Interviewer: What surface does this minibinder cover on its target, a DUF59 domain-containing protein?

The target sequence is: MAHSEAASTAEQCRTALEDVTDPELPISIVDLGLIYEVTHDDGHVDVDMTLTAMGCPAAQLMVEEVEERLLELSDVESVDVDIVWDPVWTKDKMTEAGKQQLQSLGISV

The starting binder is: SRERRLRLMRLLHFMGYLKIFARQFGAREALERASRMTGMSAEEVLREFDDLERYMRERSEENARFIRSKRREFLRFLERIENE

Backbone model:
Amino acid sequence: MAHSEAASTAEQCRTALEDVTDPELPISIVDLGLIYEVTHDDGHVDVDMTLTAMGCPAAQLMVEEVEERLLELSDVESVDVDIVWDPVWTKDKMTEAGKQQLQSLGISV
Amino acid sequence: SRERRLRLMRLLHFMGYLKIFARQFGAREALERASRMTGMSAEEVLREFDDLERYMRERSEENARFIRSKRREFLRFLERIENE
């Protein structure tokens, strides 16, 4: 009787993004609260994400990993990632798991 | 390639751990902890910086400058260890 719940493609994408880490912190970008919105329409995925500070040169590495990770999903044919600045990111956007991971490294959050 | 991107992220994670641990521990202990978390020795880190700078220059000079800046930061950190 057990069967997996049917998650929407957008939910599957958000779960897959838990595998993507920040380029400088070994914490999931989902746990850092960087993913604001994920939508899927007819094989096309749009991701709105932000950065903790403007102008990070490594941000492109993160965007590329997001694109590649989502393209591994069978219902994803194309991905468009937009960097957005509204709402402004704050540490309150982090999940409790993300905060606990940073605390385990000795980082005050 | 994805392999090279993941190697670069591992290198940047090393630098991130180093910075985190250096706030809590002495420089030598911070290096040892960062090495343990990433599996990279200081010599491997220096080799990776050289290899990945070359790879990143193919993408842009800005990316290469970023890697060189991180390498200089690491070298200054190693000098702190020699002075402790």

Designer: It covers a glutamate-rich helix and the loops beside it. The target helix presents Leu61, Glu64, Glu65, Glu68 and Glu72, while nearby lie Pro57, a loop running through Pro23, Glu24 and Pro26, and a hydrophobic patch at Leu105 and Ile107. The binder's first helix makes most of the contacts, with others from its fourth. All structures here are computed, so every effect on binding is a prediction rather than a measurement.

Interviewer: What does tyrosine in place of Met56 do in the binder's third helix?

Designer: Predicted affinity is higher, and this design becomes the running best. Methionine only grazes target Leu61, and tyrosine has no lasting contact. Elsewhere, binder Leu6 and Met9 gain contacts with target Glu65 and Leu61, while binder Arg59 loses its salt bridge to Glu64, so the benefit may be indirect.

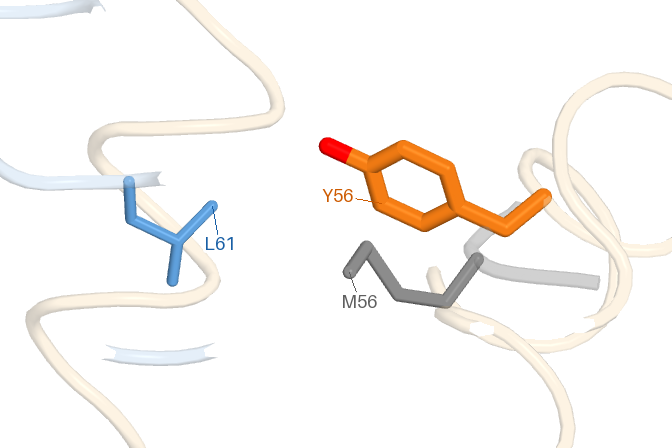
Tyrosine in place of Met56 near target Leu61, with the old side chain gray, the new one orange and target residues blue. Only one of the repeated predictions is pictured each time, with dashes for its possible hydrogen bonds; some don't hold up in repeat predictions, and the text doesn't count them.

Interviewer: What about lysine in place of Arg2, serine in place of Arg5 and tryptophan in place of Glu62, together?

Designer: That design is predicted to bind far worse and is dropped. The first-helix arginines form salt bridges with the target's acidic helix, while binder Glu62 skims target Pro57. The variant cannot be placed reliably. Lost charge pairing is plausible, but no single mutation can be blamed.

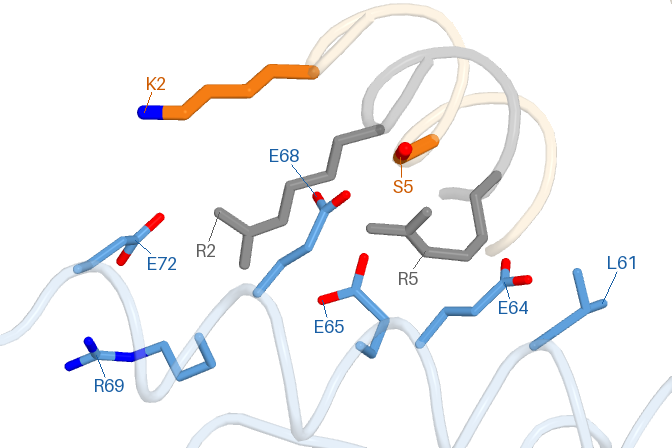
Serine in place of Arg5 and lysine in place of Arg2, overlaid on the earlier pose beside target Glu64, Glu65, Glu68 and Glu72.

Interviewer: And tryptophan in place of His13, in the first helix?

Designer: It is expected to hurt greatly, so histidine stays. Histidine hydrogen-bonds to the backbone of target Asp22 and Pro23 and nestles along that loop. With tryptophan, no dependable binding arrangement emerges, perhaps because the ring is too bulky.

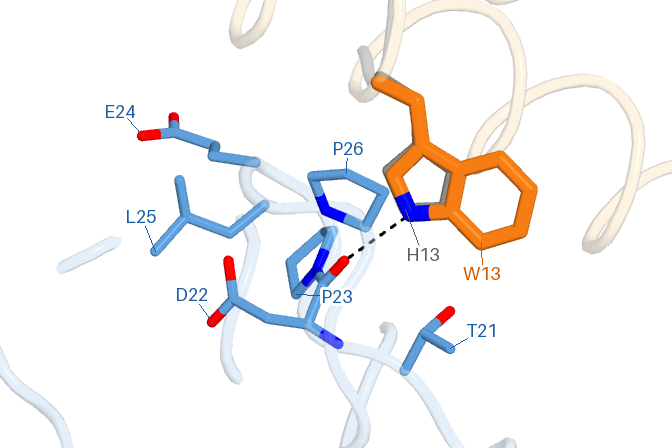
Tryptophan in place of His13 beside the target loop from Thr21 to Pro26.

Interviewer: How does alanine in place of Gly16 fare, one turn along?

Designer: It is predicted to bind better and joins the running best. Glycine hardly reaches target Glu24, whereas alanine rests against it, though binder His13 gives up its own contact there. The methyl group may fill a small gap and steady the helix.

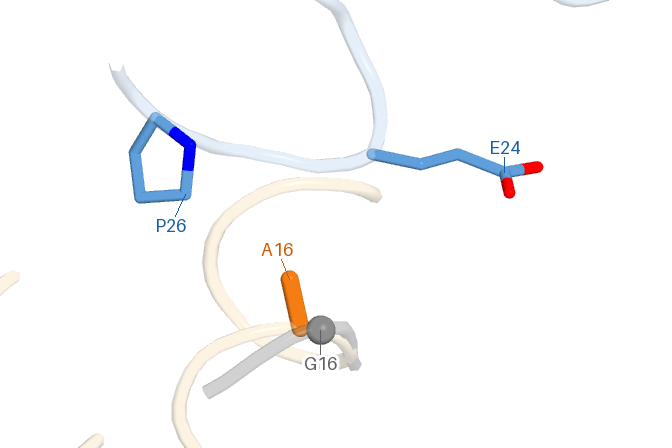
Alanine in place of Gly16, with target Glu24 and Pro26.

Interviewer: What happens with tryptophan in place of Phe66, in the fourth helix?

Designer: Predicted affinity is much lower, so phenylalanine remains. Tryptophan keeps the contact with target Pro57 and adds Ala58, but binder Arg5 loses its salt bridge to target Glu64, and binder Glu62 leaves Pro57. The larger ring may disturb the wider fit.

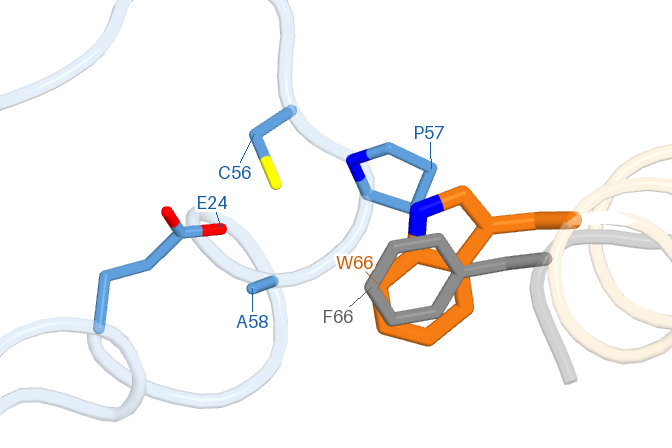
Tryptophan in place of Phe66, near target Pro57 and Ala58.

Interviewer: And arginine in place of Lys19, in the first helix?

Designer: Predicted affinity is about the same, and lysine is retained. Arginine forms a salt bridge with target Glu24, where lysine has no persistent partner. Possibly the cost of shedding water and ordering a long side chain offsets the attraction.

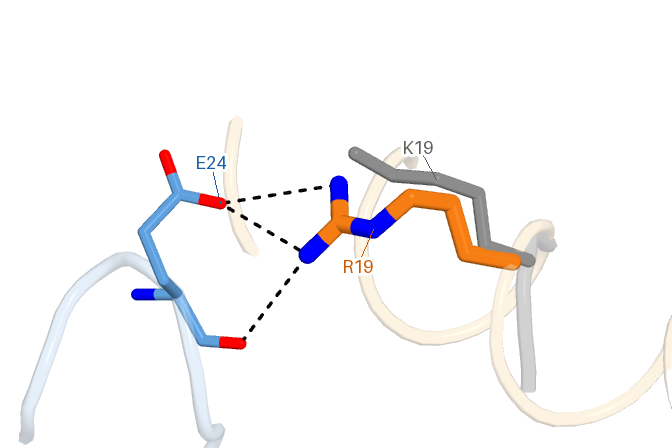
Arginine in place of Lys19, with target Glu24.

Interviewer: What about tyrosine in place of Phe66?

Designer: It is expected to make little difference, so the running best stands. Both rings lie against target Pro57, and tyrosine adds a hydrogen bond to Glu24. That bond may merely replace one with water.

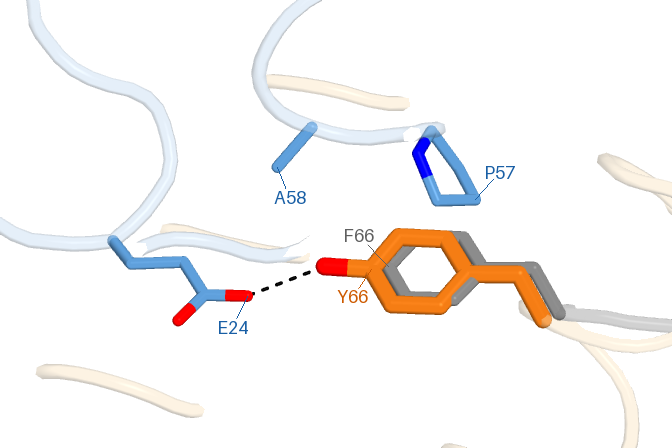
Tyrosine in place of Phe66, with target Glu24, Pro57 and Ala58.

Interviewer: What follows from aspartate in place of Met9, in the first helix?

Designer: The design is predicted to bind far worse and is set aside. Methionine's contacts with target Pro23 and Leu61 give way to a hydrogen bond with Thr21, and the binder shifts. Its Arg2 loses its salt bridges, Arg4 gains others, and Arg5 approaches the target's like-charged Arg69. A carboxylate probably suits this nonpolar spot poorly, especially amid acidic neighbors.

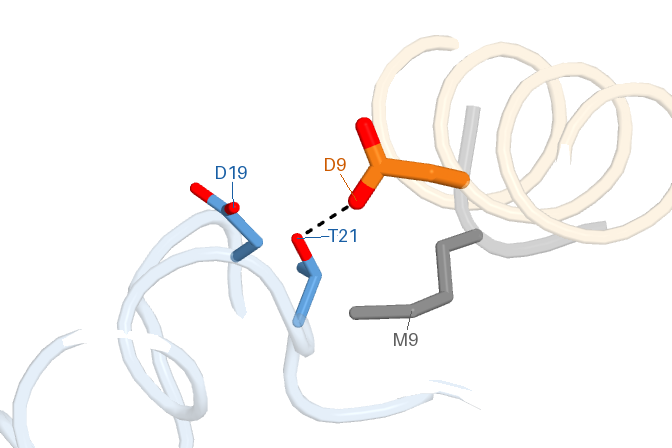
Aspartate in place of Met9, with the old binder overlaid on the new pose near target Asp19 and Thr21.

Interviewer: And arginine in place of Lys70, in the fourth helix?

Designer: Predicted affinity is lower, so lysine stays. Lysine brushes target Glu24, and arginine finds no regular contact. So small a difference does not readily explain the result.

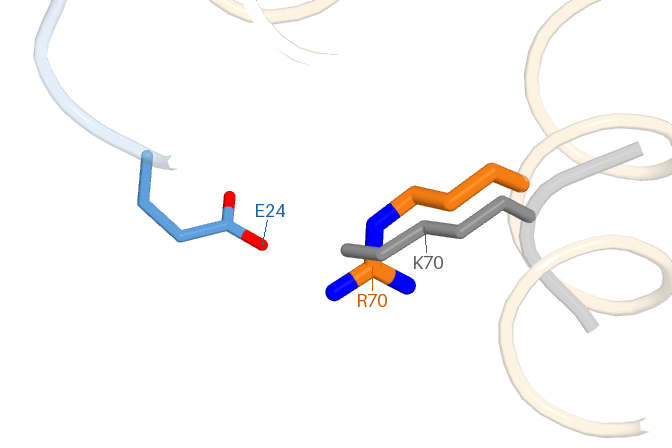
Arginine in place of Lys70, near target Glu24.

Interviewer: What does aspartate in place of Arg5 do?

Designer: It is expected to hurt badly and is not kept. Arginine lies against target Leu61 and forms salt bridges with Glu64, Glu65 and Glu68. With aspartate, the binder's placement becomes uncertain, probably because attraction turns into repulsion.

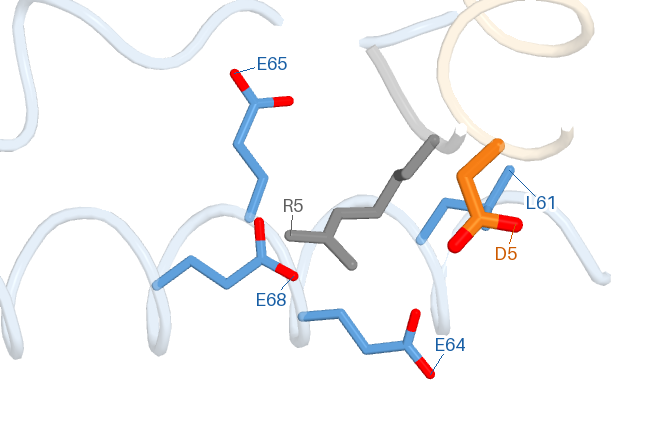
Aspartate in place of Arg5, with target Leu61, Glu64, Glu65 and Glu68.

Interviewer: How about phenylalanine in place of Leu52, in the third helix?

Designer: This design is predicted to bind worse, leaving the running best unchanged. Neither side chain consistently touches the target. Binder Asn63 gains a contact with target Pro57, but that does not account for the decline.

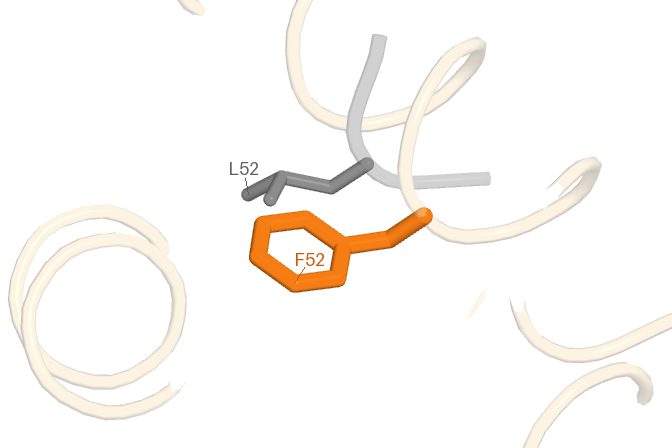
Phenylalanine in place of Leu52, with no target residue close enough to draw.

Interviewer: What of asparagine in place of Leu6, leucine in place of Ile20 and serine in place of Arg23, all in the first helix?

Designer: Predicted affinity is far lower, and none is carried forward. Beforehand, Ile20 sits against target Leu105 and Ile107, Leu6 scarcely meets target Glu65, and Arg23 has no stable partner. Afterward, the binding geometry is unreliable. A poorer fit at the hydrophobic patch is possible, but the mutations' effects cannot be separated.

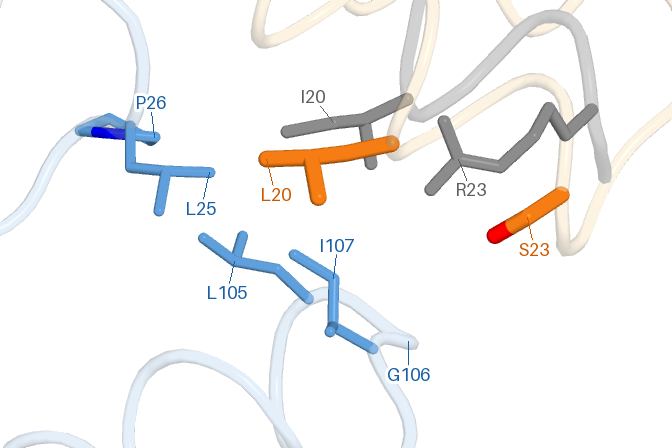
Leucine in place of Ile20 and serine in place of Arg23, near target Pro26, Leu105 and Ile107.

Interviewer: And valine in place of Leu8, in the same helix?

Designer: That mutation is expected to hurt, so it is dropped. Both residues touch target Leu61. Valine is shorter and less comfortable in helices, which could matter even with the partner unchanged.

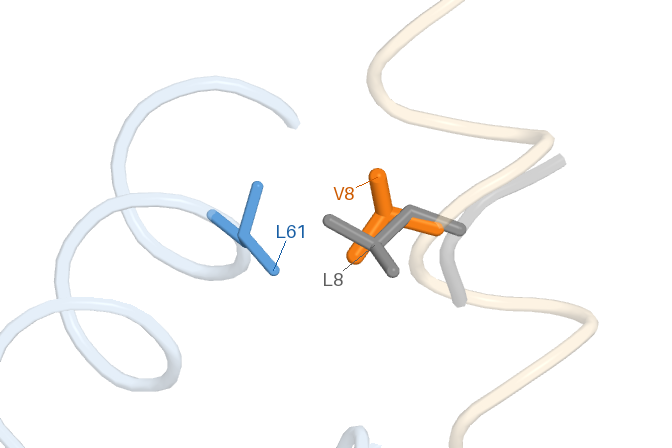
Valine in place of Leu8, with target Leu61.

Interviewer: What does lysine in place of Arg2 do alone?

Designer: Predicted affinity is lower, and arginine remains. Arginine forms salt bridges with target Glu65 and Glu72, whereas lysine pairs with Glu68 and Glu72. Binder Glu62 also loses contact with target Pro57. Since the charge is preserved, arginine's reach or broad tip may matter.

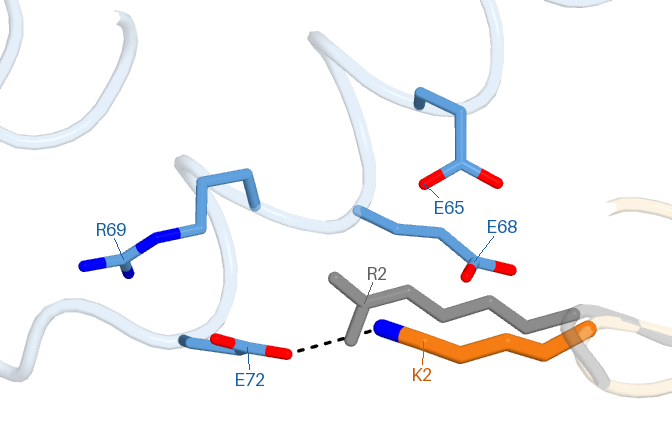
Lysine in place of Arg2, with target Glu65, Glu68, Arg69 and Glu72.

Interviewer: What about combining arginine in place of Leu8, asparagine in place of His13 and phenylalanine in place of Leu52?

Designer: The design is predicted to bind better and becomes the running best. Arg8 keeps the contact with target Leu61 and adds salt bridges to Glu64, Glu65 and Glu68. Asn13 retains histidine's hydrogen bond to target Thr21 but not its other loop contacts, and Phe52 stays off the interface. Binder Arg2 and Arg5 rearrange, with Arg2 losing its bridge to Glu65. The new charge pairing may drive the gain, but Arg8 is not isolated here, and Phe52 alone is expected to hurt.

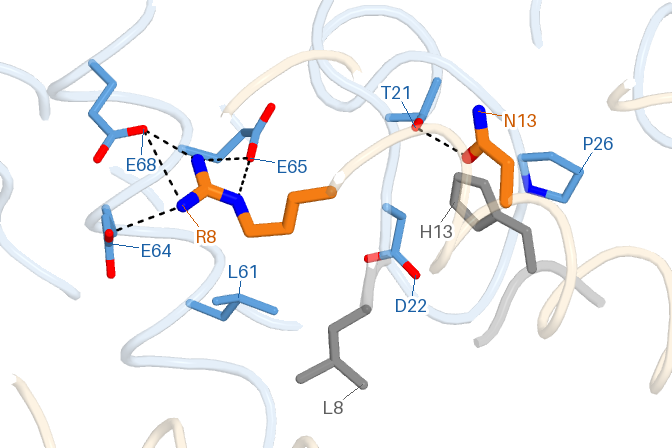
Asparagine in place of His13 and arginine in place of Leu8, with target Thr21, Leu61, Glu64, Glu65 and Glu68.

Interviewer: And glutamine in place of that Arg8?

Designer: Predicted affinity is lower, so arginine is kept. Glutamine still touches target Leu61, but a hydrogen bond to Glu65 replaces the salt bridges, and binder Tyr56 loses its hydrogen bond and packing with target Glu64. This suggests that positive charge is useful here.

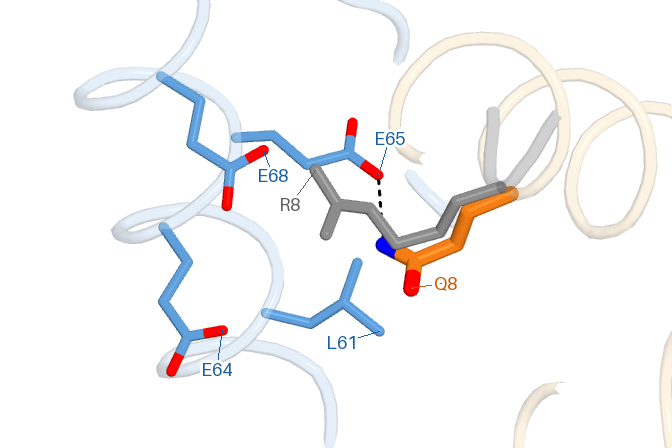
Glutamine in place of Arg8, with target Leu61, Glu64, Glu65 and Glu68.

Interviewer: Which design is best overall?

Designer: The one carrying Arg8, Asn13, Ala16, Phe52 and Tyr56. It is predicted to bind far better than the start, with a confidently modeled interface.

Its sequence is: SRERRLRRMRLLNFMAYLKIFARQFGAREALERASRMTGMSAEEVLREFDDFERYYRERSEENARFIRSKRREFLRFLERIENE

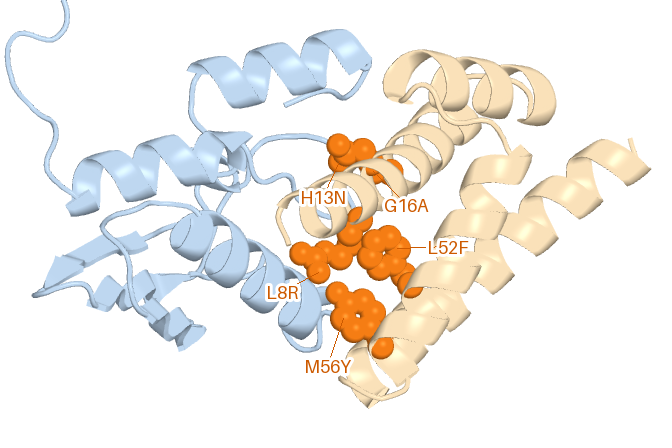
The final complex, with the target pale blue, the binder pale orange and side chains that differ from the start as orange spheres.

Interviewer: So what does this target want from a binder?

Designer: The predictions favor arginines at binder positions 2, 5 and 8, facing the target's acidic helix. Along the target's loop from Asp19 to Pro26, they favor nonpolar Met9, a small alanine at 16, and a modestly sized hydrogen-bonding residue at 13.

In the final model, binder Leu12 meets target Pro23 and Leu61, while binder Tyr17, Ile20 and Phe21 cover target Leu105, although their individual contributions are untested. Binder Tyr56 and Asn63 hydrogen-bond to target Glu64, and phenylalanine or tyrosine at 66 suits target Pro57.

The predictions argue against aspartate at binder positions 5 or 9, tryptophan at 13 or 66, and valine or glutamine at 8. Even exchanging lysine and arginine at 2 or 70 lowers predicted affinity, and an extra polar contact with target Glu24 is not enough to raise it.